# A nanobody against the sigma-70 subunit of Sellimonas intestinalis

A single tryptophan sits among charged and aliphatic side chains at a mostly helical site on the target, RNA polymerase subunit sigma-70 from Sellimonas intestinalis. The structures and binding effects described here may be plausible, but all were computed and none measured.

Target sequence: MDKKILEDYIDACEFIKETEAEIKKLEKKKRFVQDKVRGSNPDWPYEERSFSLGGSVETAADAFTLAREKRILEEQRKVASDLKLGVEEWMKEIPFRMQRIIRYKIFSGLSWEETATLMKCKGGGETIRKEVQRFLKKN

Starting nanobody: QVQLAESGGGLVQPGGSLRLSCSASGGIESLETMGWYRQAPGKQRELVASIRLSGSGITNYADSVKGRFTISRDNVEKRVYLEMNNLKPEDTAVYYCNAQRALIDYWGQGTQVTVSS

Numbering runs sequentially along each chain, without an antibody scheme. Each candidate carried mutations in the nanobody and was compared with the parent, the best design up to that point.

Candidate 1 changed Gly27 to Leu, Glu29 to Leu and Ser30 to Arg in CDR1. Gly27 had grazed target Glu14, Glu29 had rested on target Glu18 and Ala21, and Ser30 had hydrogen-bonded to Glu14. The candidate underperformed in silico and had no reliable pose. Arginine would seem to suit these glutamates, but the added bulk may have hindered the loop.

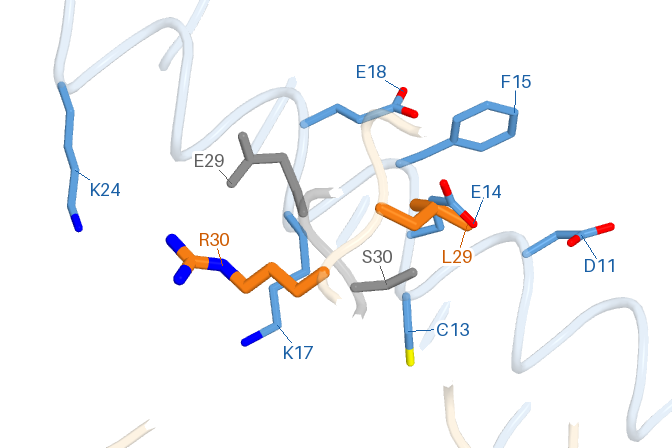
Ser30 to Arg and Glu29 to Leu, overlaid on the parent's pose near target Glu14 and Glu18, with old side chains gray, new ones orange and target residues blue. Dashes in these pictures mark polar contacts in a single prediction; the discussion ignores those that don't recur across predictions.

Candidate 2 combined Thr33 to Gln in CDR1 with Asp105 to His in CDR3. Thr33 had touched target Ser111, while Asp105 had hydrogen-bonded to target Trp112 and lain against Arg129. The result was a predicted loss, with uncertain placement. Histidine may have fitted poorly there, though neither mutation was tested alone.

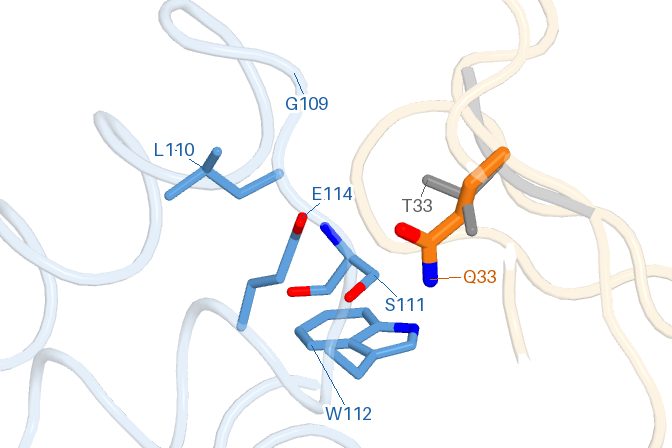
Thr33 to Gln, overlaid on the parent's pose near target Ser111 and Glu114.

Candidate 3 changed Gln100 to Glu in CDR3. The glutamine had hydrogen-bonded to target Lys105 and the Trp112 backbone, and packed against Ser111 and Trp112. This candidate was predicted to bind more tightly and became the parent. Glutamate kept the packing and backbone bond while forming salt bridges with target Lys105 and Arg129, and nanobody Tyr37 gained a hydrogen bond to Arg129. Adding negative charge between two basic residues, with almost no change in shape, probably explained the gain.

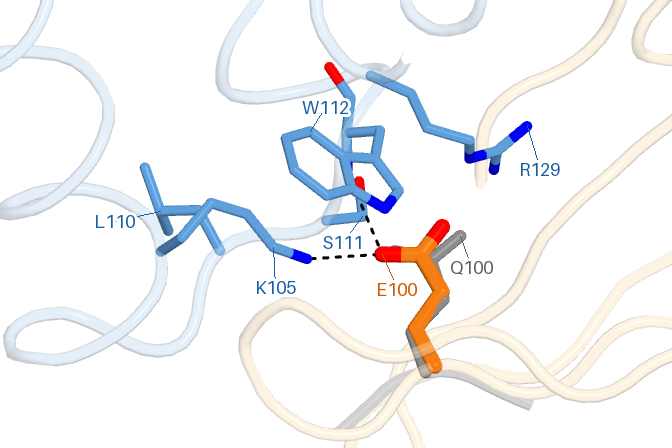
Gln100 to Glu among target Lys105, Trp112 and Arg129.

Candidate 4 paired Ile58 to Val in CDR2 with Asp105 to Glu. Ile58 had brushed target Glu114; Asp105, still bonded to Trp112, now also formed a salt bridge with target Arg129. A large predicted loss followed, without a dependable pose. Charge was preserved, so the longer side chain at nanobody position 105 was one possible cause.

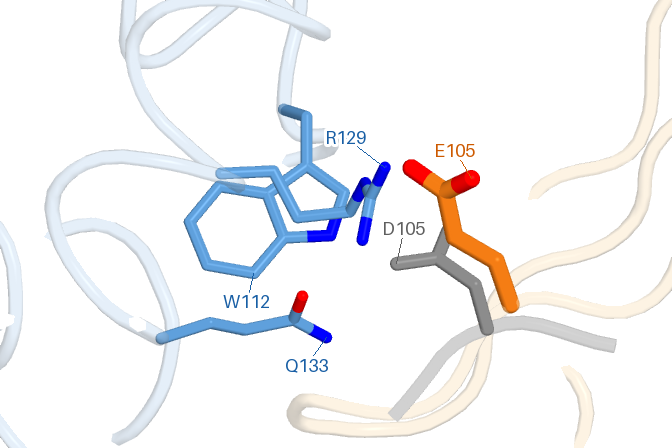
Asp105 to Glu near target Trp112 and Arg129.

Candidate 5 changed Arg101 to Asp and Ala102 to Trp in CDR3. Arg101 had formed a salt bridge with target Glu14, and Ala102 had packed on target Ile10 while its backbone bonded to Lys105. The candidate underperformed badly in silico and could not be placed with confidence. Aspartate would face a like charge, and tryptophan may have been too large.

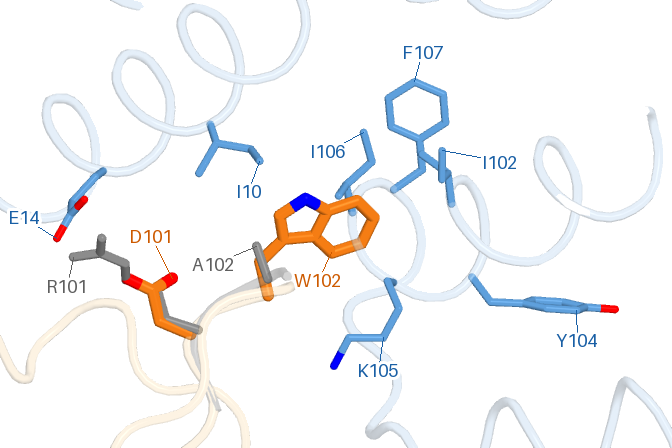
Ala102 to Trp and Arg101 to Asp, overlaid on the parent's pose near target Ile10, Glu14 and Lys105.

Candidate 6 brought together Ser30 to Thr, Ile104 to Ser and Asp105 to Ser. Ser30 had bonded to target Glu14 and Asp105 to target Trp112 and Arg129, whereas Ile104 had no stable contact. The trio gave a predicted gain and was carried forward. Thr30 packed against target Glu14, Lys17 and Glu18, while both serines made only faint contact. Nanobody Glu32 gained salt bridges to target Lys17 and Lys105. Nanobody Tyr37 lost its bond to Arg129, and nanobody Arg45 lost both a bridge to target Glu126 and an unfavorable proximity to Arg129. Better CDR1 contacts may have outweighed the losses, but no single mutation could be credited.

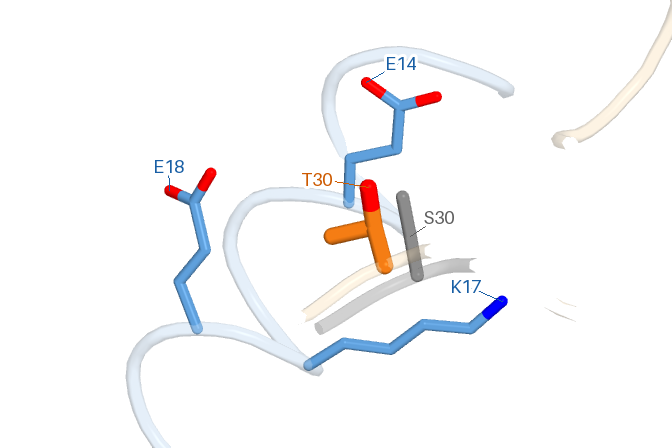
Ser30 to Thr beside target Glu14, Lys17 and Glu18.

Candidate 7 changed Thr33 to Tyr and Ser104 to Arg, which had lightly touched target Ser111 and Trp112, respectively. Predicted binding was essentially unchanged, and the parent stayed. Tyr33 packed on target Leu110 and Ser111 and hydrogen-bonded to Glu114 and the backbones of Gly109 and Ser111. Arg104 only grazed Trp112, and nanobody Tyr37 bonded to target Glu113. The contacts did not explain why no gain resulted.

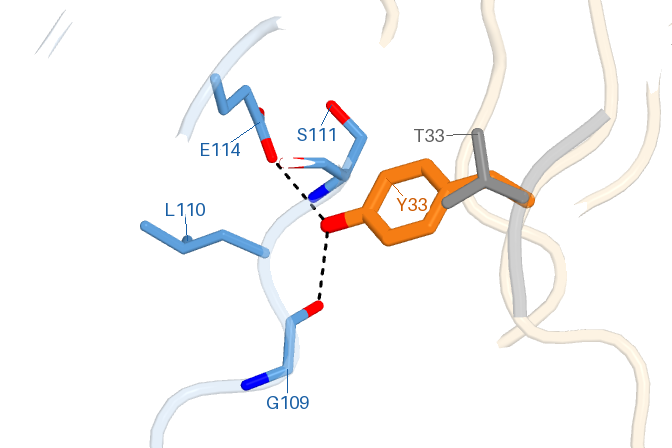
Thr33 to Tyr near target Gly109, Leu110, Ser111 and Glu114.

Candidate 8 changed Arg101 to Asn, Ala102 to Leu and Leu103 to Ile. Arg101 had paired with target Glu14, Ala102 had touched Ile10, and Leu103 had nestled against target Ile10, Ile106 and Trp112. It was predicted to bind far more weakly, and no trustworthy pose emerged. Losing the charge or reshaping the hydrophobic contact could each have been responsible.

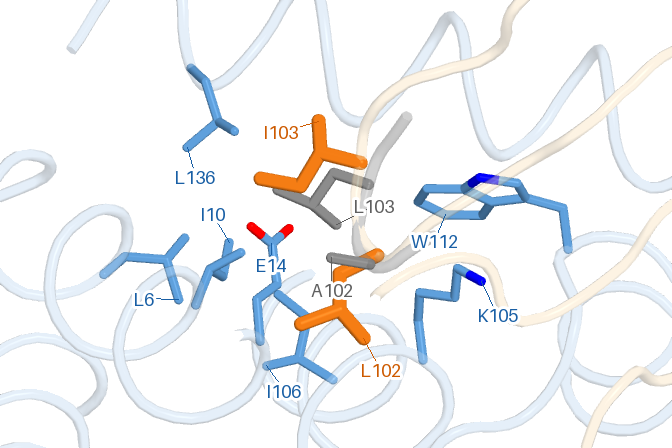
Leu103 to Ile and Ala102 to Leu near target Ile10, Ile106 and Trp112.

Candidate 9 changed only Glu100 to Ala, at the residue that bridged to target Lys105, packed on Ser111 and Trp112, and bonded to the Trp112 backbone. The predicted loss was large, and the pose became uncertain. A methyl group can make neither polar interaction, which suggested that glutamate anchored the interface.

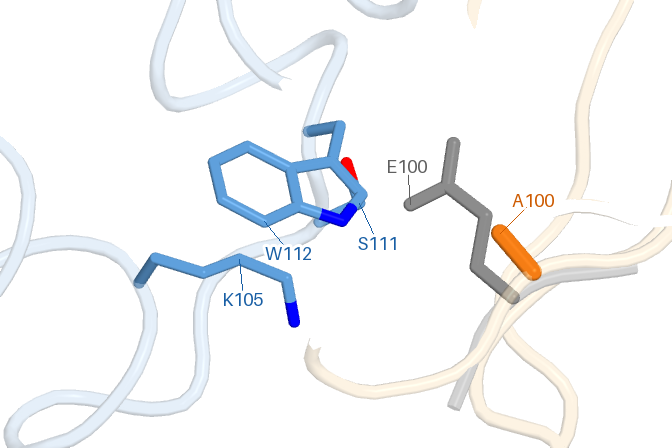
Glu100 to Ala near target Lys105, Ser111 and Trp112.

Candidate 10 combined Thr30 to Tyr with Glu32 to Arg in CDR1. Thr30 had lain along target Glu14, Lys17 and Glu18, and Glu32 had paired with target Lys17 and Lys105. It underperformed by a wide margin in silico, with no settled pose. Arginine was probably repelled by the lysines, and tyrosine may have added crowding.

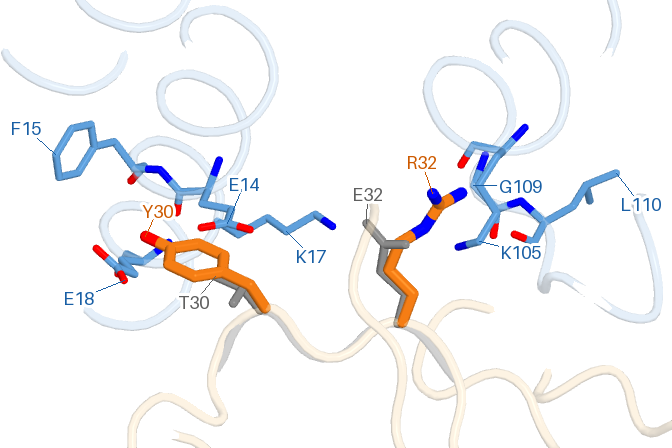
Thr30 to Tyr and Glu32 to Arg, overlaid on the parent's pose near target Glu14, Lys17 and Lys105.

Candidate 11 changed Arg52 to Glu in CDR2 and Ala102 to Gln. Arg52 had formed a salt bridge with target Glu114, and Ala102 had sat against target Ile10. Binding was predicted to be much weaker, and placement was unreliable. The charge reversal likely turned attraction into repulsion, while glutamine may have suited Ile10 poorly.

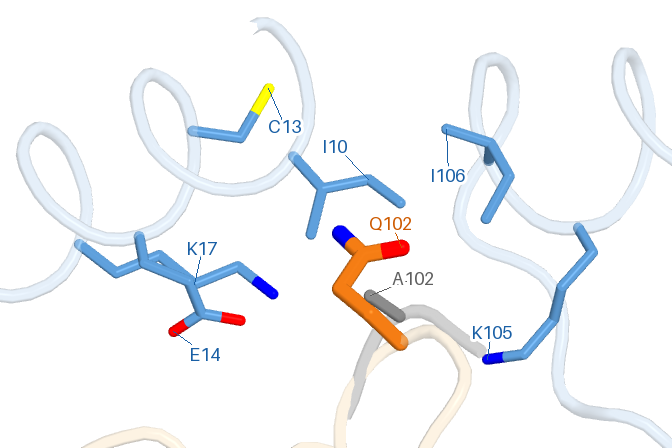
Ala102 to Gln near target Ile10 and Lys105.

Candidate 12 made one mutation, Arg52 to Gln, at the partner of target Glu114. This produced a large predicted loss and no convincing pose. Glutamine can donate hydrogen bonds but is shorter and neutral, so the salt bridge itself appeared to matter.

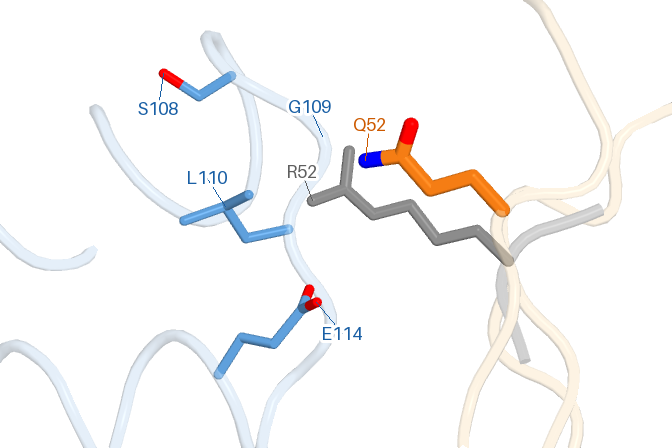
Arg52 to Gln near target Glu114.

Candidate 13 changed Thr30 to Gly, Glu100 to Leu and Ser104 to Asn. Thr30 had packed on the target helix around Lys17, Glu100 had paired with target Lys105, and Ser104 had skimmed Trp112. The candidate underperformed severely in silico, its pose unresolved. Given candidate 9, removing the glutamate could have been enough.

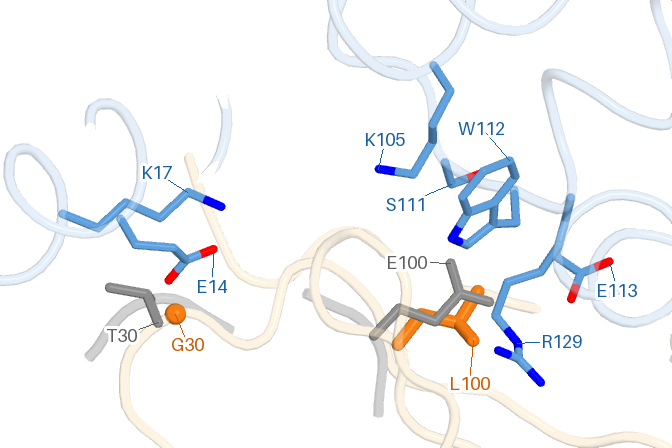
Glu100 to Leu and Thr30 to Gly near target Lys17, Lys105 and Trp112.

Candidate 14 joined Arg52 to Tyr with Glu100 to Val, at the residues bridging to target Glu114 and Lys105. It was predicted to bind much more weakly and lacked a credible pose. Neither replacement was charged, so both bridges were presumably forfeited.

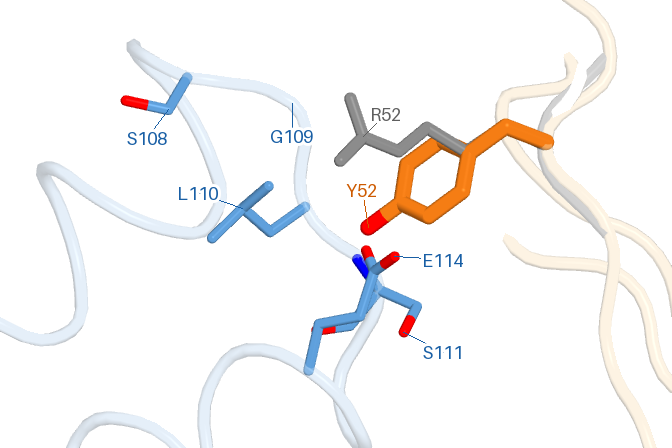
Arg52 to Tyr, overlaid on the parent's pose near target Glu114.

Candidate 15 changed Glu32 to Asp and Arg101 to Lys. Glu32 had bridged to target Lys17 and Lys105, and Arg101 to target Glu14. The candidate outperformed the parent in silico and replaced it. Lys101 kept the packing and bridge to Glu14. Asp32 retained only the Lys17 bridge and lay near the like-charged Glu14, which nanobody Thr30 no longer touched. Both charges were conserved, but these contacts did not account for the gain.

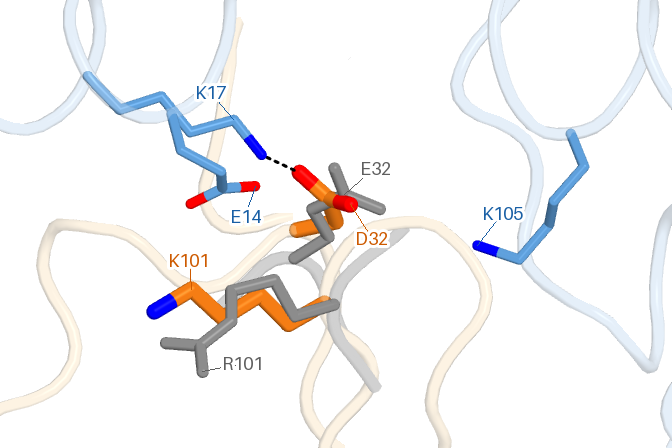
Glu32 to Asp and Arg101 to Lys near target Glu14, Lys17 and Lys105.

Candidate 16 changed Arg52 to Lys, Ala102 to Ser and Leu103 to Ser. Arg52 had paired with target Glu114, while the other two had covered Ile10, with Leu103 also reaching target Ile106 and Trp112. A steep predicted loss resulted, with no secure pose. Serines probably served this hydrophobic patch poorly, and whether lysine alone could replace Arg52 remained open.

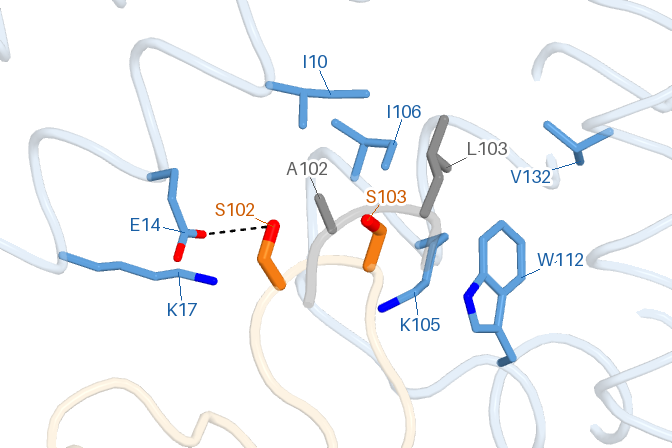
Leu103 to Ser and Ala102 to Ser near target Ile10, Ile106 and Trp112.

Candidate 17 changed Glu100 to Tyr, where the glutamate had engaged target Lys105, Ser111 and Trp112. It was predicted to bind far more weakly. The nanobody shifted, leaving Tyr100 just brushing target Phe15. Nanobody Asp32 lost its bridge to Lys17, framework Asn60 its hydrogen bond to target Glu114, and Lys101 its packing on Glu14. A neutral ring apparently could not replace the anchoring carboxylate.

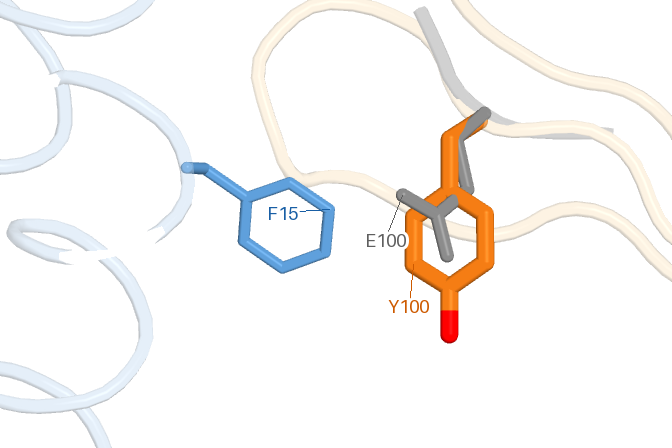
Glu100 to Tyr and target Phe15, with the parent overlaid on the new pose.

Candidate 18 combined Thr33 to His, Arg52 to His and Glu100 to Leu. The old residues had contacted target Ser111, Glu114 and Lys105, respectively. The predicted loss was large, and the placement doubtful. Histidine is short and mostly neutral and leucine is nonpolar, so two salt bridges were probably lost.

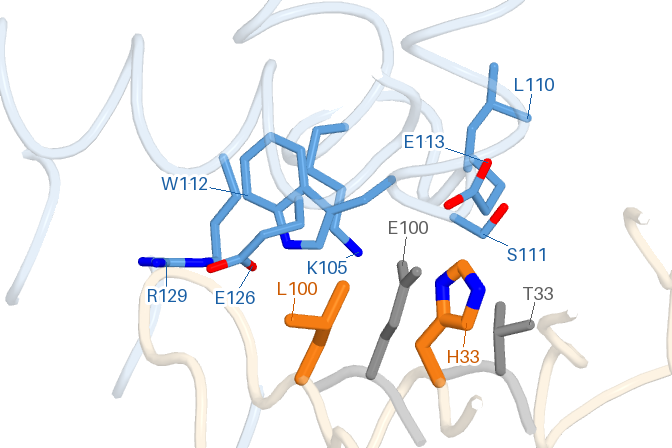
Glu100 to Leu and Thr33 to His near target Lys105, Ser111 and Trp112.

The best design overall was candidate 15, which carried Ser30 to Thr, Glu32 to Asp, Gln100 to Glu, Arg101 to Lys, Ile104 to Ser and Asp105 to Ser. It far outperformed the starting nanobody in silico, and its interface was modelled with confidence.

Final nanobody: QVQLAESGGGLVQPGGSLRLSCSASGGIETLDTMGWYRQAPGKQRELVASIRLSGSGITNYADSVKGRFTISRDNVEKRVYLEMNNLKPEDTAVYYCNAEKALSSYWGQGTQVTVSS

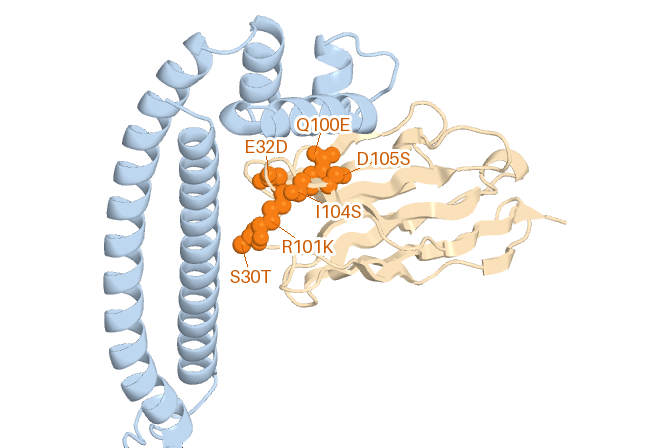
The final complex, with the target pale blue, the nanobody pale orange and the mutated side chains as orange spheres.

The predictions favored a binder that matched the target's charges around a small hydrophobic patch. The firmest evidence, from single mutations, supported glutamate at nanobody position 100, facing target Lys105 and Trp112, and arginine at 52, facing target Glu114. Combined mutations suggested a positive residue at 101 for target Glu14, an acid at 32 for target Lys17, and alanine at 102 and leucine at 103 for the patch formed by target Ile10, Ile106 and Trp112. A small polar residue suited nanobody position 30, while 33 and 104 could accept larger ones. The predictions argued against neutralizing or reversing the paired charges and, less directly, against bulky or polar replacements at 102 and 103.